The target was a coagulation factor 5/8 type-like protein from Myxococcaceae.

Target sequence: MSLLHDFLLREEGTHRYEDHRAWMNAPQALHLHDDVVQYLNDTLLWIPALNPATRKCPMEPVQGLCHYGPTIINRSGGRIAAQIFQHWADLFACGPEQMVLTGGWCTEPDGRQHYNKLEVQRDPLVSTLRTLATWARQAEAGSHFIYHWGI

Starting minibinder sequence: GIAYFRRRAETLKRLAKESEEAYREALAELIREFRAYAEEMRDVDPRVSSLSERAAERLGGMLASALEFGFFERLVESADQLLRRFLGMRA

The two are predicted to dock like this:
């Protein structure tokens, strides 16, 4: 319904490309709204990741999250991802319970243009980012990977 | 201007109910028009140019993903929300 990015933790060796649709609604999946992902994006580009969409072996390396398809964060990107997710969680934890972030440039129905304001609840966002950091540490360890799907 | 793109977005929404192929072709054309508009506006209004280029980039990514993976309903929903945001359309 919304523009959500989906994240799931998987054990290494279990990637099954065709399973994505079943994962999007799994109760263990985490979600970040695209507005939040865009807010973080410059730092997310620092994460080494893999593109599973080509179905090549080995998978093609990329930087950051694929905004419109699948991304894998495995051992090669786990340390950097864990640091980035954890630092964002710690930074947002300093904020008020309901945060207003400045988002992208947008147009009002009357033609006026302004920066979008993102109303974000602190505690769910911090909790999600902390869990992603934990998952990224498991990816760094090589036992798991983070499977991400864009919007 | 913006009124033109709004009319194209409304046509696109109607096509989503009628034909996947017609929708994708119309979306591909709209993407090219955003790119052309970004070029036209580059020296006139850089913020409008940048907005138009970003719309083309994002819609292009959504379309390419839908062509590869076949998620037509996700494409229609995502593109509609993005167009409303960039063009200031009412829900």

All structures and outcomes were computed rather than measured, with each effect judged by comparing predicted interfaces.

## Round 1: G60A + F71M

With G60A + F71M, the design was expected to bind about as well as the start, which remained the current lead. Position 60, in helix 3, made no steady target contact as either glycine or alanine. The binder's loop residue F71 had packed against target H20, R21 and W149, whereas methionine kept only W149, and binder F69 also lost target Y17. The contacts did not explain why these losses were tolerated.

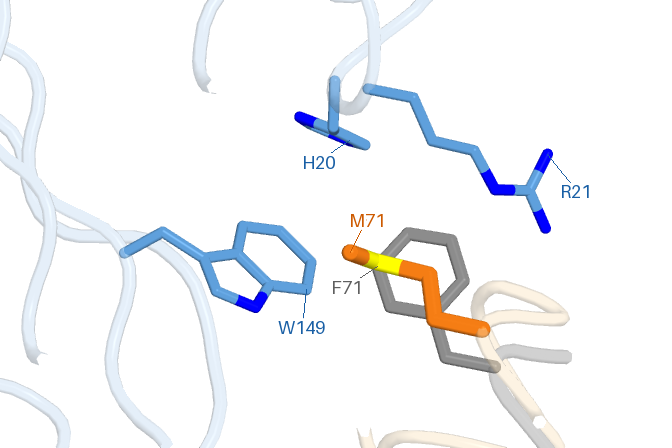
F71M near target H20, R21 and W149, with the old side chain in gray, the new one in orange and target residues in blue. Throughout, dashed lines are the polar contacts of just the one model drawn; the text goes by what most predictions agree on, which may be fewer bonds.

## Round 2: R58Y

R58Y was expected to give a weaker binder and was dropped. From helix 3, the arginine had formed a salt bridge with target D34 and rested against target Y68. The variant could not be placed reliably on the target. Tyrosine carries no positive charge, so losing the salt bridge was a plausible cause.

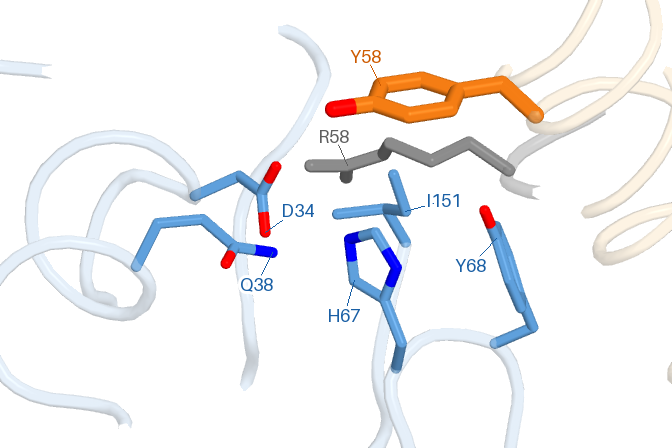
R58Y with target D34, Q38 and Y68.

## Round 3: Q81E

Q81E made a binder that was expected to be stronger, and it became the current lead. In helix 4, glutamine had packed against target L3, while glutamate reached S2 as well. Elsewhere, binder R6 lost its hydrogen bond to the backbone of target E108, and binder F69 left target Y17. A better fit against the target's N-terminal loop may have outweighed those losses.

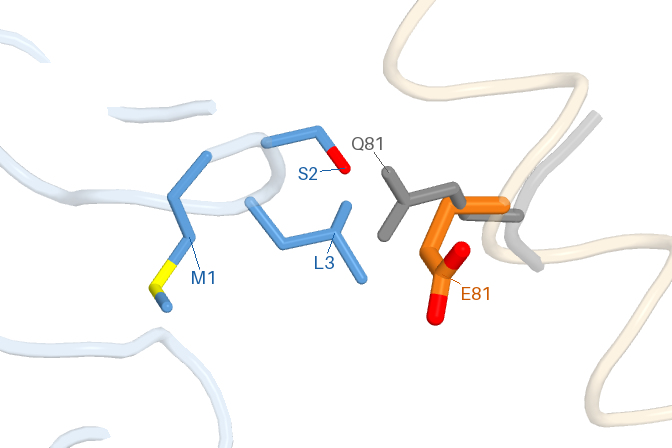
Q81E beside target M1, S2 and L3.

## Round 4: E57D

A weaker binder was expected from E57D, so E57 stayed. The mutation shortened a helix 3 side chain without changing its charge, and both versions only grazed target Y68. Binder R47 even gained a hydrogen bond to target Q113, while binder R58 and F69 picked up packing with target Y68 and Y17, respectively. These contacts did not account for the decline.

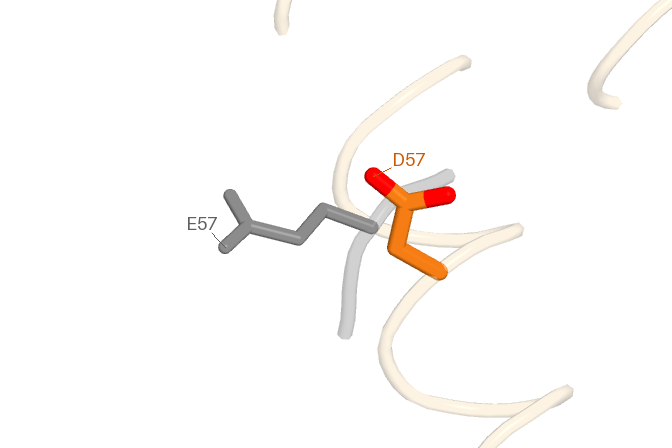
E57D, with no target residue close enough to be drawn.

## Round 5: E81D

The E81D variant was expected to be a weaker binder than the current lead and was set aside. Glutamate had lain against target S2 and L3. Aspartate kept L3 but exchanged the packing on S2 for a hydrogen bond. Since both residues are acidic, the longer reach of glutamate probably mattered, beyond any benefit from its charge.

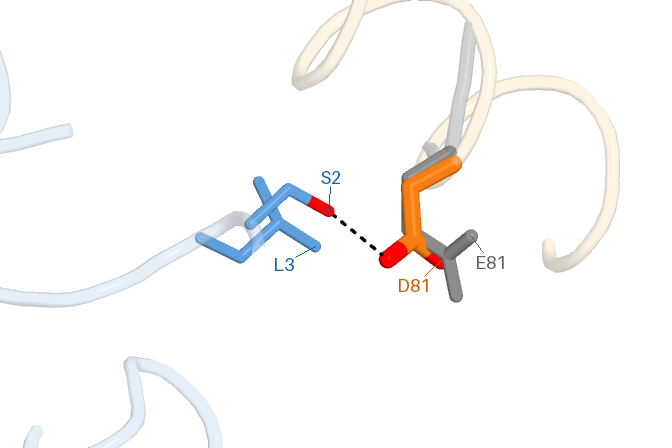
E81D next to target S2 and L3.

## Round 6: R85K

R85K was expected to weaken binding and was not kept. Lysine preserved the salt bridge from helix 4 to target D35 but lost arginine's packing against target L3. New hydrogen bonds from binder E81 to target S2 and H33, and the return of binder F69 to target Y17, did not compensate. Arginine's longer side chain, with its broad, flat tip, seemed better able to supply charge and packing together.

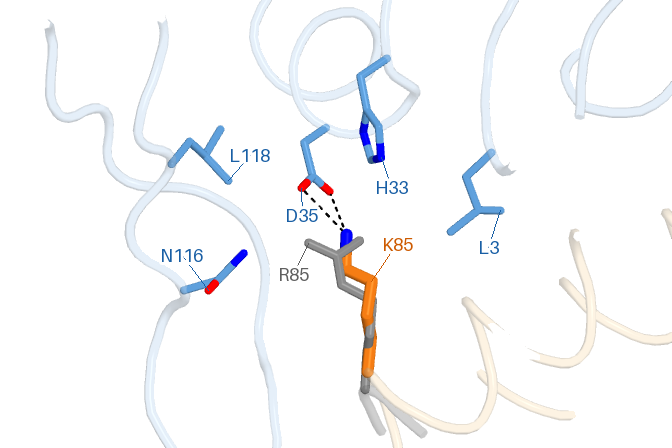
R85K among target L3, H33 and D35.

## Round 7: E81M + R85A

Together, E81M + R85A were expected to yield a much weaker binder, and the current lead stood. These helix 4 positions had provided packing against target S2 and L3 and the salt bridge to target D35. No dependable binding arrangement emerged for the variant. Alanine cannot form that bridge, but its share of the loss could not be separated from methionine's.

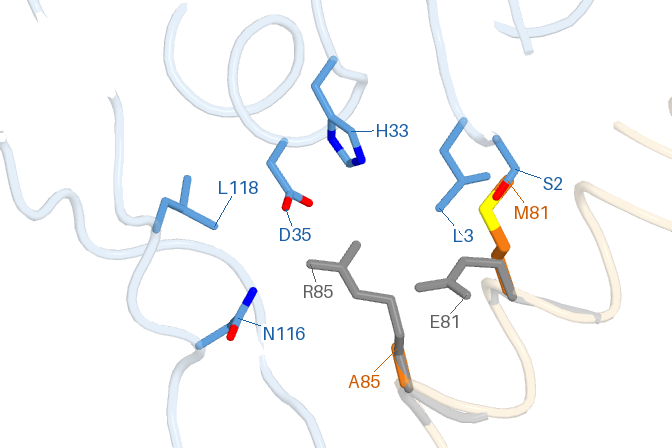
E81M + R85A laid onto the earlier design's pose, near target S2, L3, H33 and D35.

## Round 8: R54A + F71L

The prediction for R54A + F71L was a weaker binder, so neither mutation was carried forward. Position 54, in helix 3, had no stable target contact in the current lead or the variant. At position 71, leucine retained target R21 and W149 but lost H20 and M24. A branched, nonaromatic side chain may have covered this patch poorly, although methionine had lost contacts without an overall penalty in round 1, and R54A could also have contributed.

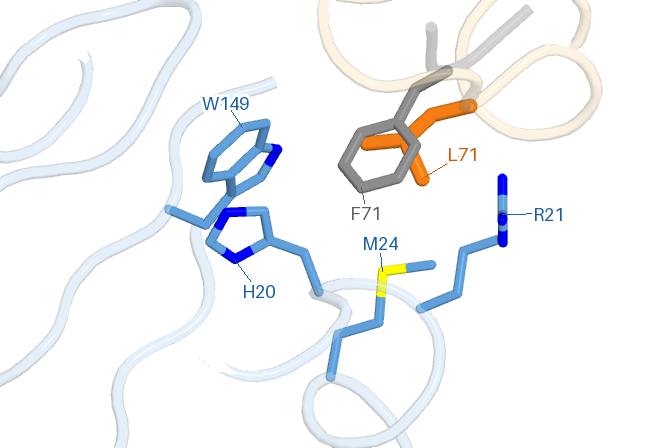
F71L facing target H20, R21, M24 and W149.

## Round 9: L87V

L87V was expected to produce a weaker binder and was discarded. The leucine, in helix 4, had made no lasting target contact, and valine merely brushed target P109. The contacts offered no clear explanation, though valine's lower preference for helices might have unsettled this end of the binder.

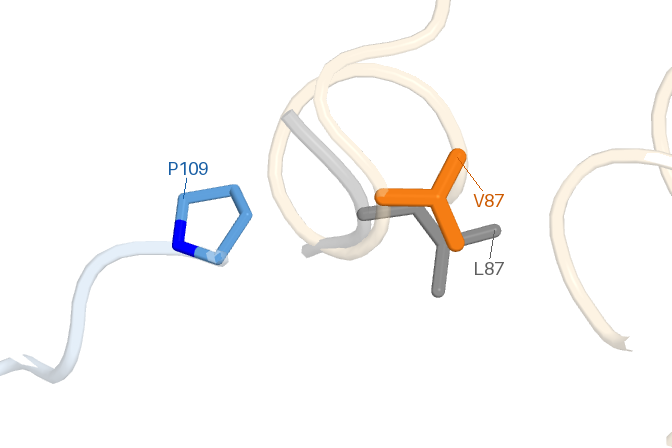
L87V near target P109, with the old binder laid onto the new pose.

## Round 10: R58E + G61A

A far weaker binder was expected from R58E + G61A, leaving the current lead in place. In helix 3, R58 had paired with target D34, and G61 had lightly touched target Y68. The variant's position on the target was uncertain. Glutamate might have repelled D34 and alanine's methyl group might have crowded Y68, but neither mutation was tried alone.

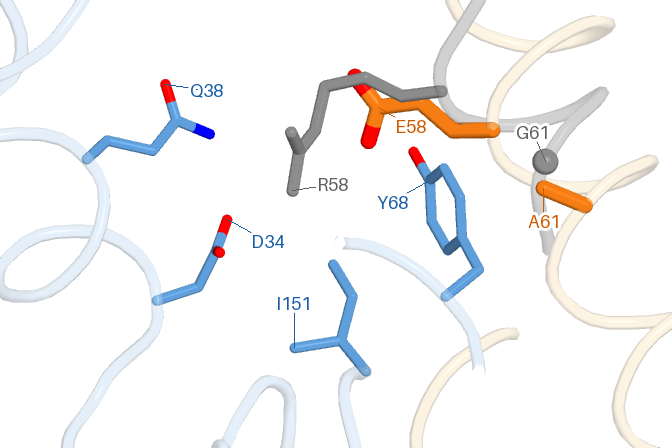
R58E + G61A with target D34, Q38, Y68 and I151.

## Round 11: R58M

With R58M, the binder was expected to be weaker, and arginine was retained. Methionine packed against target Y68 but gave up the salt bridge to target D34, while binder F69 regained target Y17. Every variant that removed this positive charge had fared worse, suggesting that nonpolar packing was no substitute for pairing with D34.

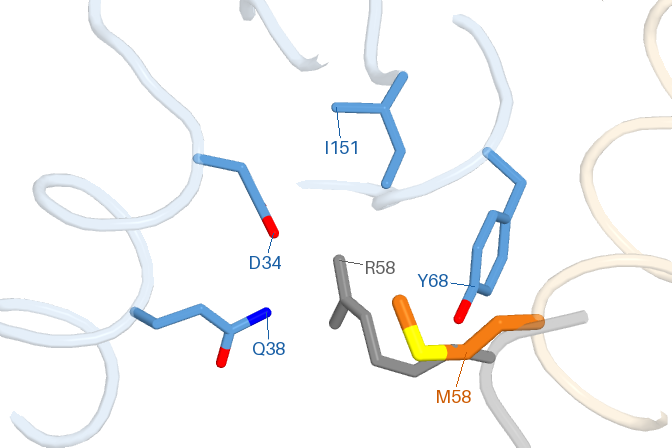
R58M beside target D34, Q38, Y68 and I151.

## Round 12: F71L + R85K

F71L + R85K was expected to be a much weaker binder and was rejected. Leucine held only target W149, losing H20, R21 and M24. Lysine still paired with target D35 but lost L3, and binder F69 traded target A53 for Y17. The drop exceeded that of R85K alone, which suggested that F71L carried its own cost, at least alongside lysine.

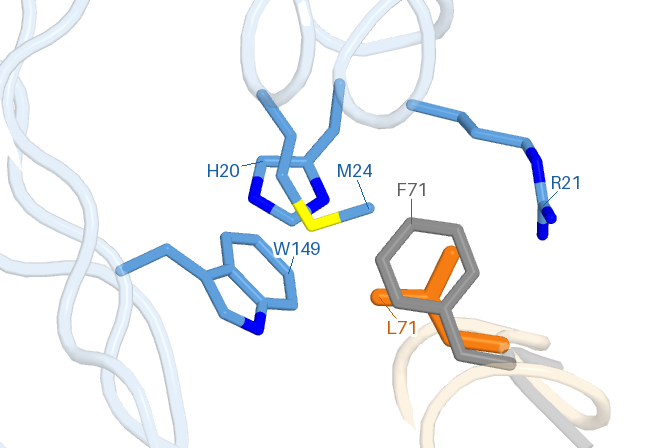
F71L with target H20, R21, M24 and W149.

## Round 13: I2V + G88E

Expected binding was essentially unchanged by I2V + G88E, and the current lead was kept. Position 2, in helix 1, had no consistent target contact before or after. The loop residue G88 had only skimmed target P109, and glutamate found no steady partner. Binder F69, R74 and L82 gained packing with target Y17, M24 and L3, respectively, without a net benefit. Both mutated sites appeared peripheral.

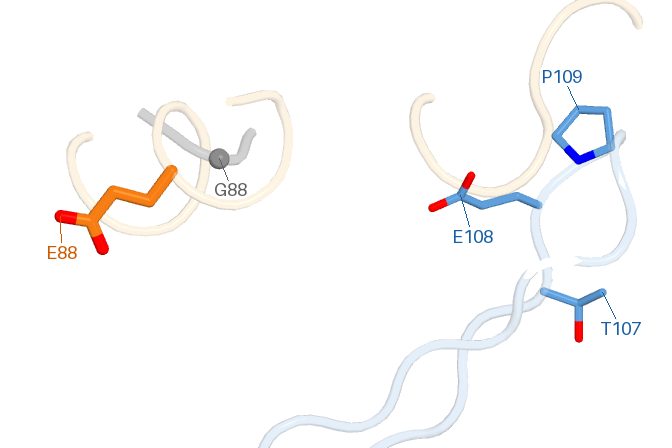
G88E near target T107, E108 and P109.

## Round 14: S65D + G88D

S65D + G88D gave a design expected to be a far weaker binder, and it was abandoned. S65, in helix 3, had packed against target Y68 and hydrogen-bonded to its backbone, whereas G88 had scarcely met target P109. The variant had no trustworthy placement. Aspartate is larger than serine and lacks its hydroxyl donor, so it may have fitted poorly beside Y68. The tolerance of glutamate at position 88 also pointed toward S65D, though no variant isolated it.

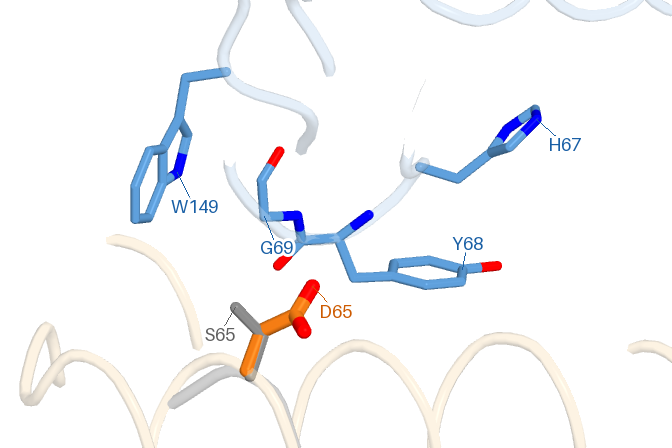
S65D laid onto the earlier design's pose, with target H67, Y68, G69 and W149.

## Round 15: L51Q + S78N

L51Q + S78N gave a design expected to be a far stronger binder, and it became the current lead. In helix 3, L51 had only grazed target T107, while glutamine packed against C106 and T107. In helix 4, S78 had made glancing contact with target L3 and I151, while asparagine packed against L3 and hydrogen-bonded to its backbone. Binder F69 also recovered target Y17. Both amide side chains seemed to firm up marginal contacts, but their separate contributions were unknown.

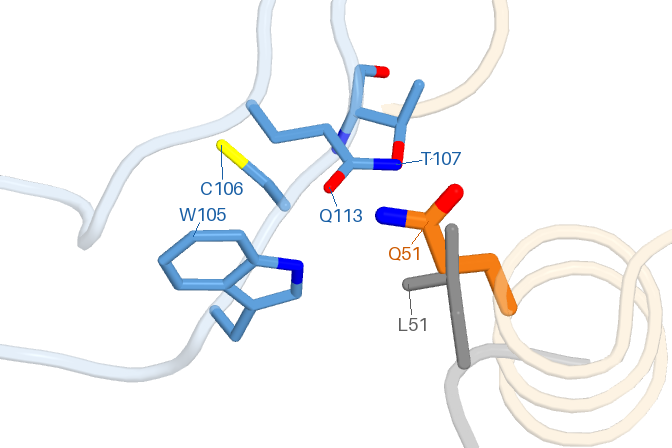
L51Q among target W105, C106, T107 and Q113.

## What the predictions favored

The best design carried L51Q + S78N + Q81E. It had a confidently predicted interface and was expected to be a much stronger binder than the start.

Final sequence: GIAYFRRRAETLKRLAKESEEAYREALAELIREFRAYAEEMRDVDPRVSSQSERAAERLGGMLASALEFGFFERLVENADELLRRFLGMRA

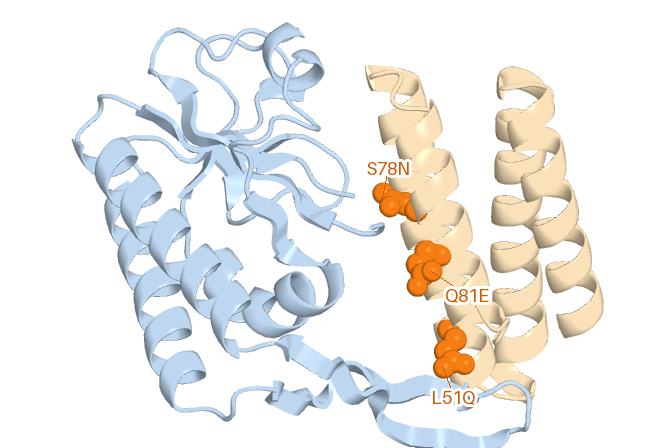
The whole final complex, with the target in pale blue, the binder in pale orange and side chains that differ from the start as orange spheres.

The predictions favored arginines at binder positions 58 and 85, opposite target D34 and D35. Along the target's N-terminal loop, they favored polar side chains long enough to pack against L3, as binder N78, E81 and R85 did. Glutamine at 51, introduced together with N78, engaged target C106 and T107.

Phenylalanine at binder position 71 covered target H20, R21, M24 and W149, though methionine was tolerated in one pair. A small hydrogen bond donor at 65 appeared to suit target Y68, where glutamate at 57 also made a hydrogen bond in the final design. Other interface residues were never varied: binder R47 lay against target W105, binder M62 against target Y68 and I151, and binder F69 against target Y17, A53, P70 and W149, while binder R74 paired with target D6.

The predictions argued against removing or reversing the charge at 58, against leucine at 71 and, less certainly, against aspartate at 65. They also disfavored the conservative mutations E57D, E81D, R85K and L87V, suggesting that a binder for this target needed suitable side chain length and shape as well as matching charge.